The target was the CMP-N-acetylneuraminate-poly-alpha-2,8-sialyltransferase-like protein from Branchiostoma.

Target sequence: MRERILKFYNPETNLSLTQSSLRIGQRLEYEFGGKSFNVTEDFLKLIPKESPLKDRHFNTCAVVGNSGILLNSSCGQEIDSMDFVIRCNLPQIEGYEKDVGSKANLTTMNPSIVKRNFGQWHNKTTDDYDRLLRRLKQIGDQILYVPAFTTPREEKNVRVITQILLEHKLPIRATFPPARIKMNSLIKSIWTKAGFKMLALRPSTGAHMYTLAATICDQVHMYGFYPFSEDKRGRALSYHYYDTKKMIGKKTHNMPEEFRAFQQLHVRGALVLHIEPCH

Starting minibinder: MSERLKALLAALKEQTALYKELVAEWKDLKRRGAPDAEQEDVEYWANDQDTNIMQVQPWIKEELAK

Structure prediction before any mutation:
Amino acid sequence: MRERILKFYNPETNLSLTQSSLRIGQRLEYEFGGKSFNVTEDFLKLIPKESPLKDRHFNTCAVVGNSGILLNSSCGQEIDSMDFVIRCNLPQIEGYEKDVGSKANLTTMNPSIVKRNFGQWHNKTTDDYDRLLRRLKQIGDQILYVPAFTTPREEKNVRVITQILLEHKLPIRATFPPARIKMNSLIKSIWTKAGFKMLALRPSTGAHMYTLAATICDQVHMYGFYPFSEDKRGRALSYHYYDTKKMIGKKTHNMPEEFRAFQQLHVRGALVLHIEPCH
Amino acid sequence: MSERLKALLAALKEQTALYKELVAEWKDLKRRGAPDAEQEDVEYWANDQDTNIMQVQPWIKEELAK
């Protein structure tokens, strides 16, 4: 799997825009929707000179999803023992450390999180702005992976993220996958050519992060990727370990098909899939 | 017609129908002055389906070119 991914995906150039590749006023085409993102001075200030993963390699990596299967798993110590820990979509860690650990080296943030979870951020009489700022402060100096160029709808949320990072001078290493790479179509193509069924829906954050981890890690451990409402023993599972949001089917991703792909990769030795308590 | 093309076309049909339902629900919530959080949740899922519709079209085109 690693060799197949590396034919099309260079972790050094596919993870992050770099300053030498951009100029103010440049237009970056969105993957879908036929429009472009304008590179502003503020956006360019966030772009690193080089990828934060340049020349990086790790023995063990954890990719940690958000499934309620992690509740009461006691996986925290095992996850924290990994050399590099990836967390998906700005999860709450505080209060869940026994089950999910506290270590994080890279955290992803879909731009839609701004509107969905902090929708009143512009209204300073609500706590949404303070909640968003506090969550971003908890990232510290991690890599913050922001897939900014999926659709034109992302632009407003990306501008909000940019404004907060600059205004508060946060030490976050913000990284934006290059628009030209077309990450959703690339990941789908790689996995389809590997024999996995990824038809009508874009790949999840978990599929993106496994694809990255497979290029920079000797062994990839997957935690919190379980797309069913009950575990093998009939225990009811929340959609996220940290909230009570219900699973809404037929939305963004085909999570059952991706889970089957992770199971097959586990059987083939390409990753270690964890769906049981660690104890 | 390939199984992949059949699945993509079926998905486009389902995604379009769901998008229309979610937009109608969102407009109804907005008209009734429902809480912001409820309006934002339905708007999010409508936008998610719009993204699905945008992505599947170039994939259908790619499949037809085979």

All structures and effects on binding described here were computed with a model, not measured.

The first mutant combined N47Q, D48W and M54L on the binder's second helix and was computed to be unfavorable. Neither it nor the starting design could be placed reliably on the target, so no contact explained the result. The start remained the parent sequence, the design on which the next swaps were made.

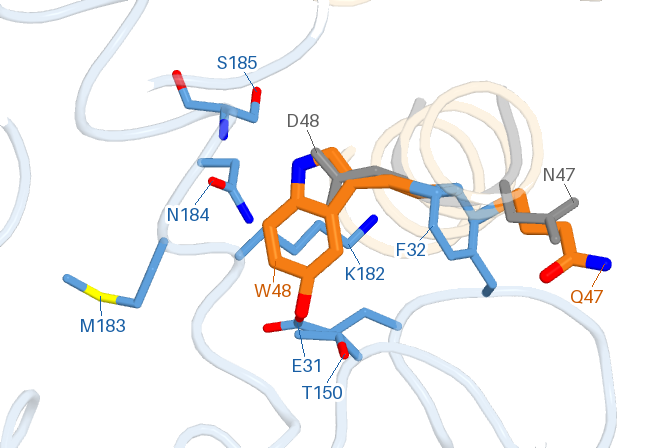
D48W and N47Q, with the old binder laid onto the new pose, old side chains in gray, new ones in orange, and target residues including F32, T150 and N184 in blue. The close-ups each come from a single predicted structure, whose polar contacts are dashed; only those that persist from model to model count as bonds in the text.

With A7V and E14D on the first helix, the modelled interaction was essentially unchanged. The parent sequence offered no dependable contacts for comparison. In the mutant, V7 only grazed target A200 and D14 found no lasting partner. Neither swap was kept.

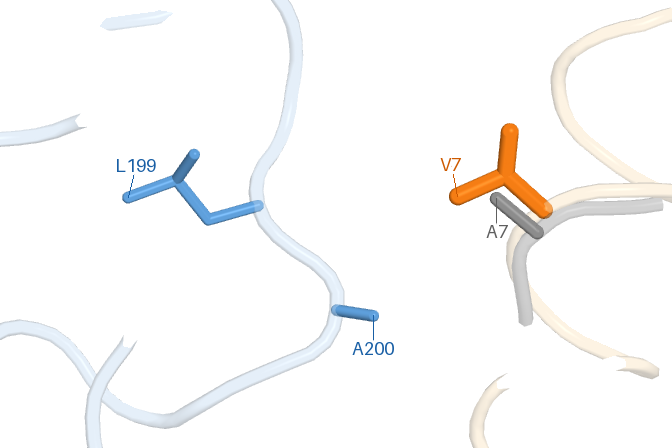
A7V beside target L199 and A200.

D41L, on the second helix, was expected to give a weaker binder. It traded a carboxylate for a hydrophobic side chain, but the binding geometry was too uncertain before and after to say why that mattered.

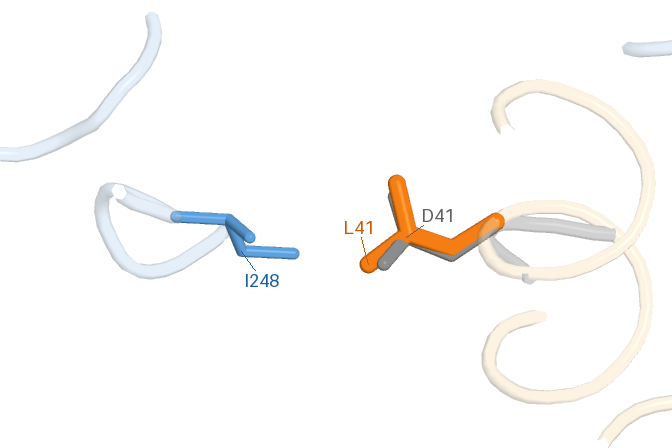
D41L and target I248, with the old binder superposed on the new pose.

When E40H, Y44F and D50P were made together, the modelled interface deteriorated, and the binder's placement stayed uncertain. Proline lacks the amide hydrogen a helix needs, so D50P may have disturbed the second helix, though it was not tested alone.

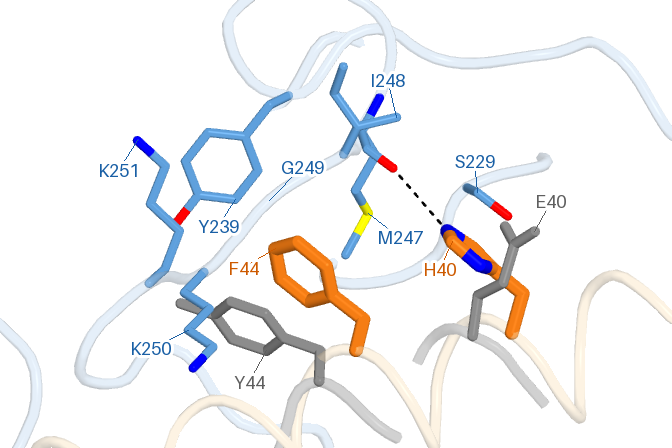
Y44F and E40H with target Y239 and M247 through K251, the old binder overlaid on the new pose.

The single mutant E40N was predicted to bind far more tightly and became the parent sequence. The binder now had a well-defined position, with N40 on its second helix resting against R116 in a target helix. That contact hardly explained so large a gain, since glutamate would ordinarily suit an arginine neighbor. The shorter, neutral amide may have let the whole helix seat better.

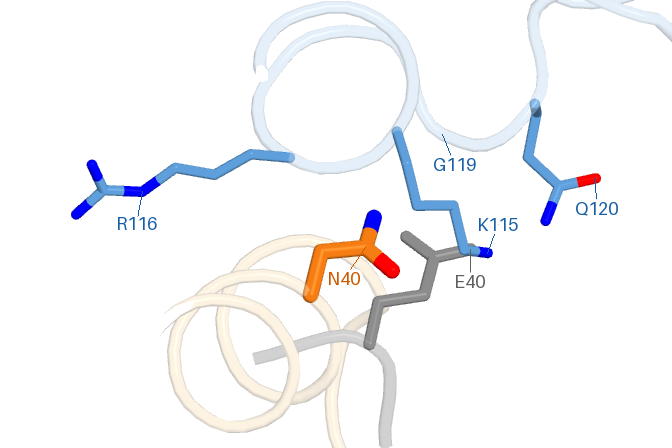
E40N with target K115, R116, G119 and Q120.

E3K and E38K together made the modelled interaction weaker. On the first helix, E3 had formed a salt bridge with target K197, whereas K3 held no stable contact. Binder W59 also lost its packing against target S185. Position 38 had no regular partner in either form, so the charge reversal at position 3 seemed the likelier cause.

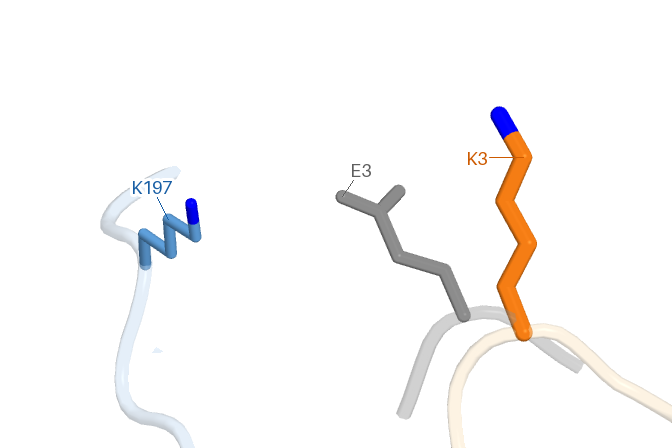
E3K and target K197.

The mutant carrying E14T, D36Q and D48W was expected to be a much weaker binder, and it no longer docked reliably. Binder E14 and D36 had only brushed target H253 and Q120, respectively, but D48 had formed a salt bridge with target R202. Replacing that carboxylate with a bulky indole was the most plausible culprit.

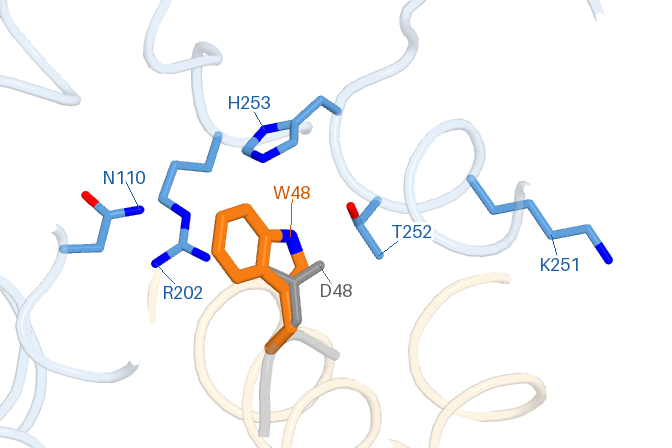
D48W among target N110, R202 and K251 through H253.

D48N alone was computed to be unfavorable. The salt bridge to target R202 became a hydrogen bond, while N48 packed against target T252 and binder N47 gained a hydrogen bond to target R153. Because asparagine is nearly the same size as aspartate, the result suggested that the negative charge was worth more than these new contacts.

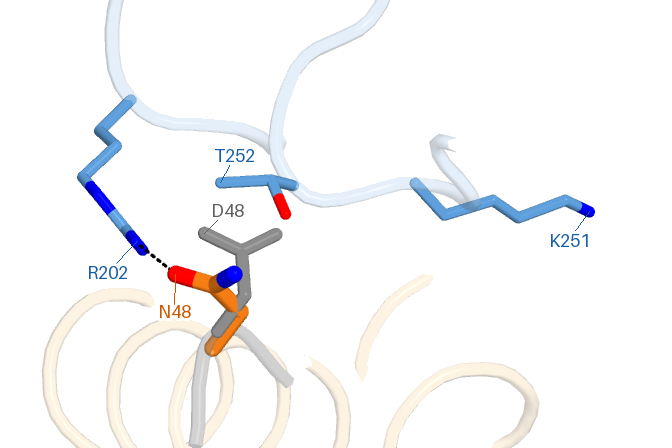
D48N with target R202, K251 and T252.

With D48E and Q49I, the modelled interface improved, and both swaps entered the parent sequence. E48 kept the salt bridge to target R202, added a backbone hydrogen bond with it and lay against target T252. I49 also packed against T252, where Q49 had made no persistent contact. Elsewhere, binder W45 met T252, and binder Q15 and N52 hydrogen-bonded to the backbone of target K251 and T252, respectively. The longer acid and its hydrophobic neighbor may have fitted these target loops better, but their contributions could not be separated.

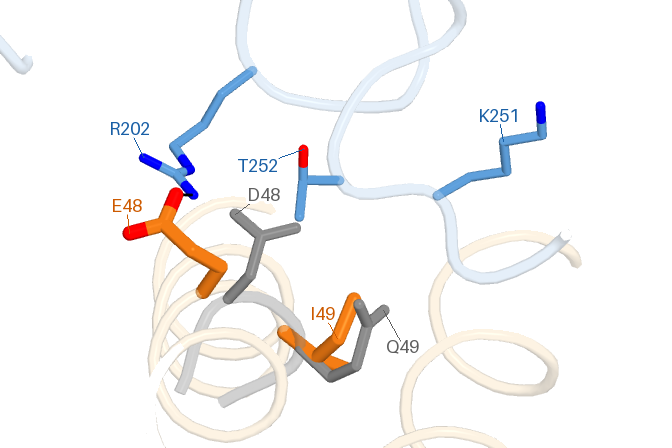
D48E and Q49I with target R202, K251 and T252.

Next came R4E with D36L, a mutant predicted to bind more tightly and carried forward. R4 had packed against target M198, but with its positive charge close to target K188. E4 turned that likely repulsion into a salt bridge. At binder position 36, a hydrogen bond to target Q120 gave way to leucine packing against the same residue. The charge reversal offered the simpler explanation, although either swap could have helped.

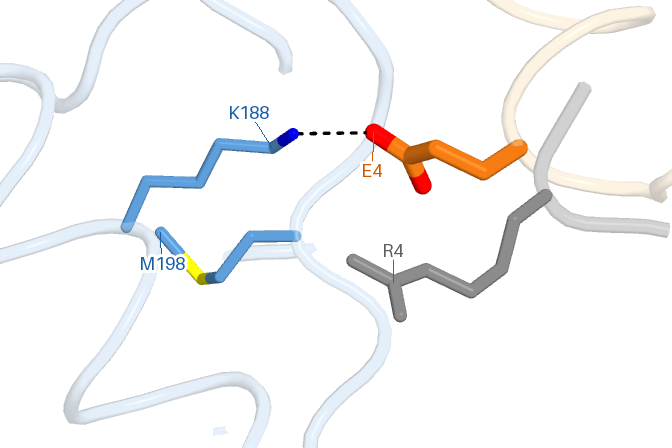
R4E with target K188 and M198.

The combination of L36R, D41K and E48D was computed to be unfavorable. R36 still lay against target Q120. D41, however, had formed salt bridges with target R116 and K245, and K41 instead put a like charge beside K245. D48 paired with target R202 and K250 and hydrogen-bonded to T252, but lacked the backbone hydrogen bond with R202. Binder W45 left target R116, Y239 and G249 for K250. The lysine in a basic patch probably cost something, though it was not isolated.

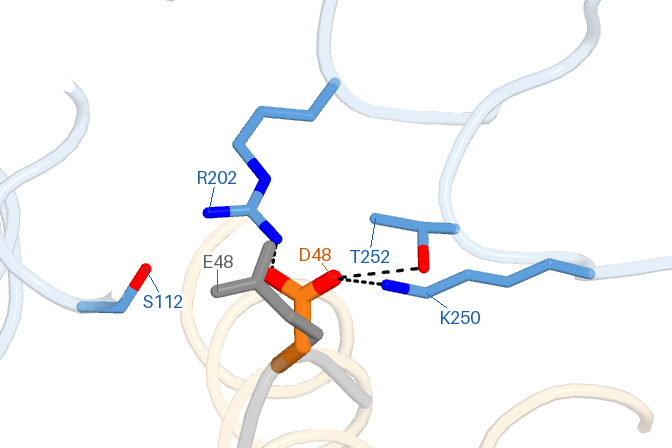
E48D with target S112, R202, K250 and T252.

The swaps W45M and E48N made the modelled interaction much weaker. The tryptophan had spread across target R116, Y239, I248, G249 and T252, while methionine found no firm hold. N48 gave up target R202 and lay against T252 and N254. The binder shifted, separating its I49, M54 and Q55 from target T252, T151 and the A200 backbone, respectively. Losing the ring and the charge together apparently unseated the second helix.

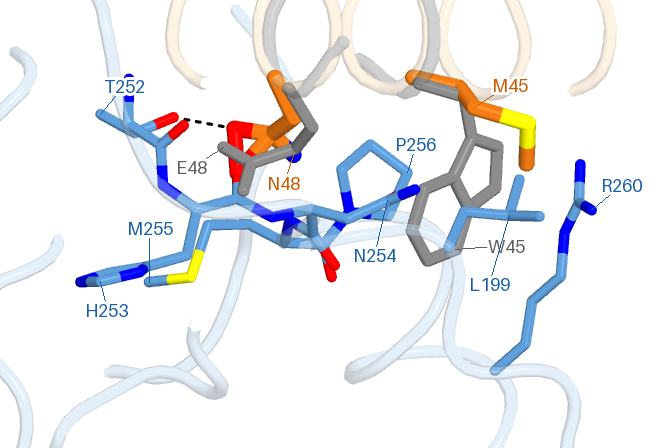
E48N and W45M with target L199, T252 through P256 and R260, the old binder superposed on the new pose.

A mutant with Q15L and N52I was predicted to bind far more weakly. Both amides, one from each helix, had packed against target L201. Q15 had also hydrogen-bonded to the backbone of target K251, and N52 to target R202 and the T252 backbone. Aliphatic side chains cannot make those bonds, which may be why the mutant had no trustworthy placement.

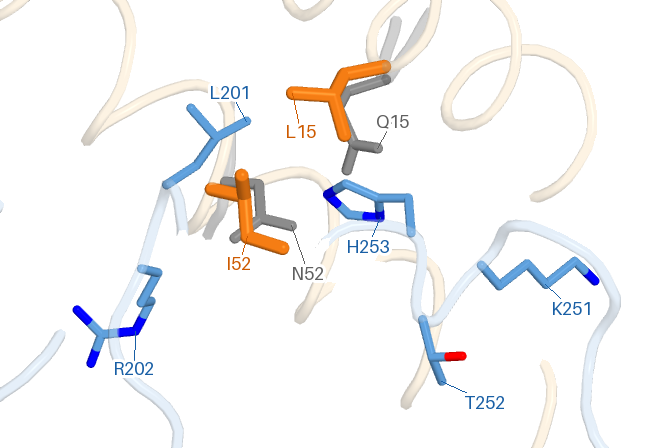
N52I and Q15L with target L201, R202 and K251 through H253.

E43I, W45Y and D50E together were computed to be favorable, giving a new parent sequence. I43 packed against target K115, which E43 had only skimmed. Y45 kept an aromatic ring against target I248 and T252, exchanged Y239 and G249 for K250, and hydrogen-bonded to R116. E50 preserved the salt bridge that D50 had made with target R153. Binder E14 gained a salt bridge to target K251, while binder L22 and N40 gained packing against target K250 and K115, respectively. In exchange, binder L18 left target K251, and binder T51 and M54 left target T151. No single swap could be credited.

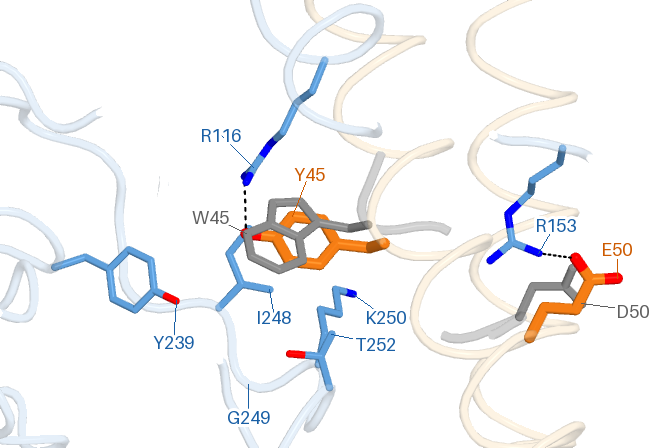
W45Y and D50E with target R116, R153, Y239, I248 through K250 and T252.

With I43K, I49K and T51S, the modelled interface deteriorated sharply. K43 lost the packing against target K115. S51 kept the hydrogen bond to target R153 but, lacking threonine's methyl, no longer rested against R202. K49 traded packing against target T252 for packing against K251 and hydrogen bonds to both backbones. Meanwhile, binder E14 and Q15 lost their bonds to target K251, and binder L22 left target K250. Adding lysines against so basic a surface plausibly contributed.

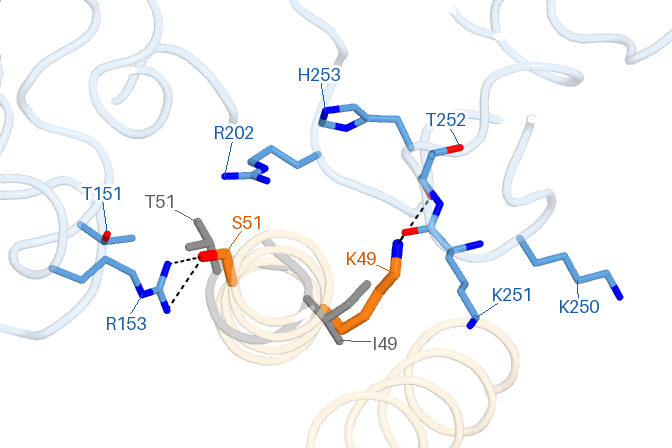
T51S and I49K with target T151, R153, R202 and K250 through H253.

The best design overall carried R4E, D36L, E40N, E43I, W45Y, D48E, Q49I and D50E, and was expected to be a far stronger binder than the start.

Final sequence: MSEELKALLAALKEQTALYKELVAEWKDLKRRGAPLAEQNDVIYYANEIETNIMQVQPWIKEELAK

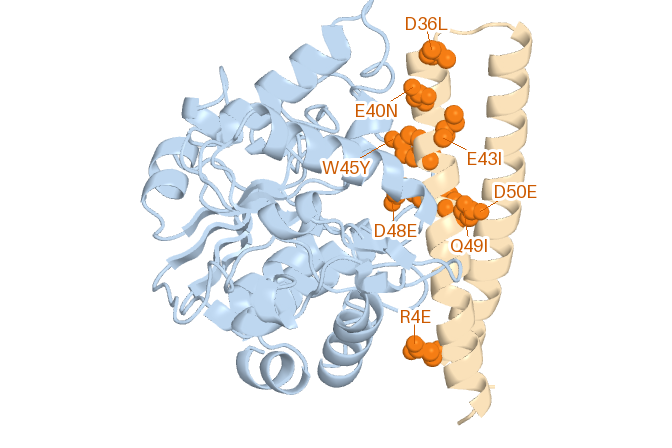
The whole final complex, with the target in pale blue, the binder in pale orange and side chains that differ from the start as orange spheres.

The predictions favored a binder that met this basic surface with well-placed acids: E48 against target R202, D41 against R116, E4 against K188, E50 against R153 and E14 against K251. The evidence for charge was most direct at binder position 48. Acid was not preferred everywhere, as neutral asparagine did far better than glutamate at position 40.

Around those charges, the favored binder had an aromatic ring at position 45 against the target's I248 to T252 loop, and hydrogen-bonding amides at 15 and 52 for that loop's backbone. Aliphatic side chains at binder positions 36, 43 and 49 lay against target Q120, K115 and T252, respectively. These preferences came from combined swaps and were therefore less certain. The predictions argued against adding lysines facing the target's basic residues, removing the acid at 41 or 48, making both amides at 15 and 52 hydrophobic and, more tentatively, putting proline in the second helix.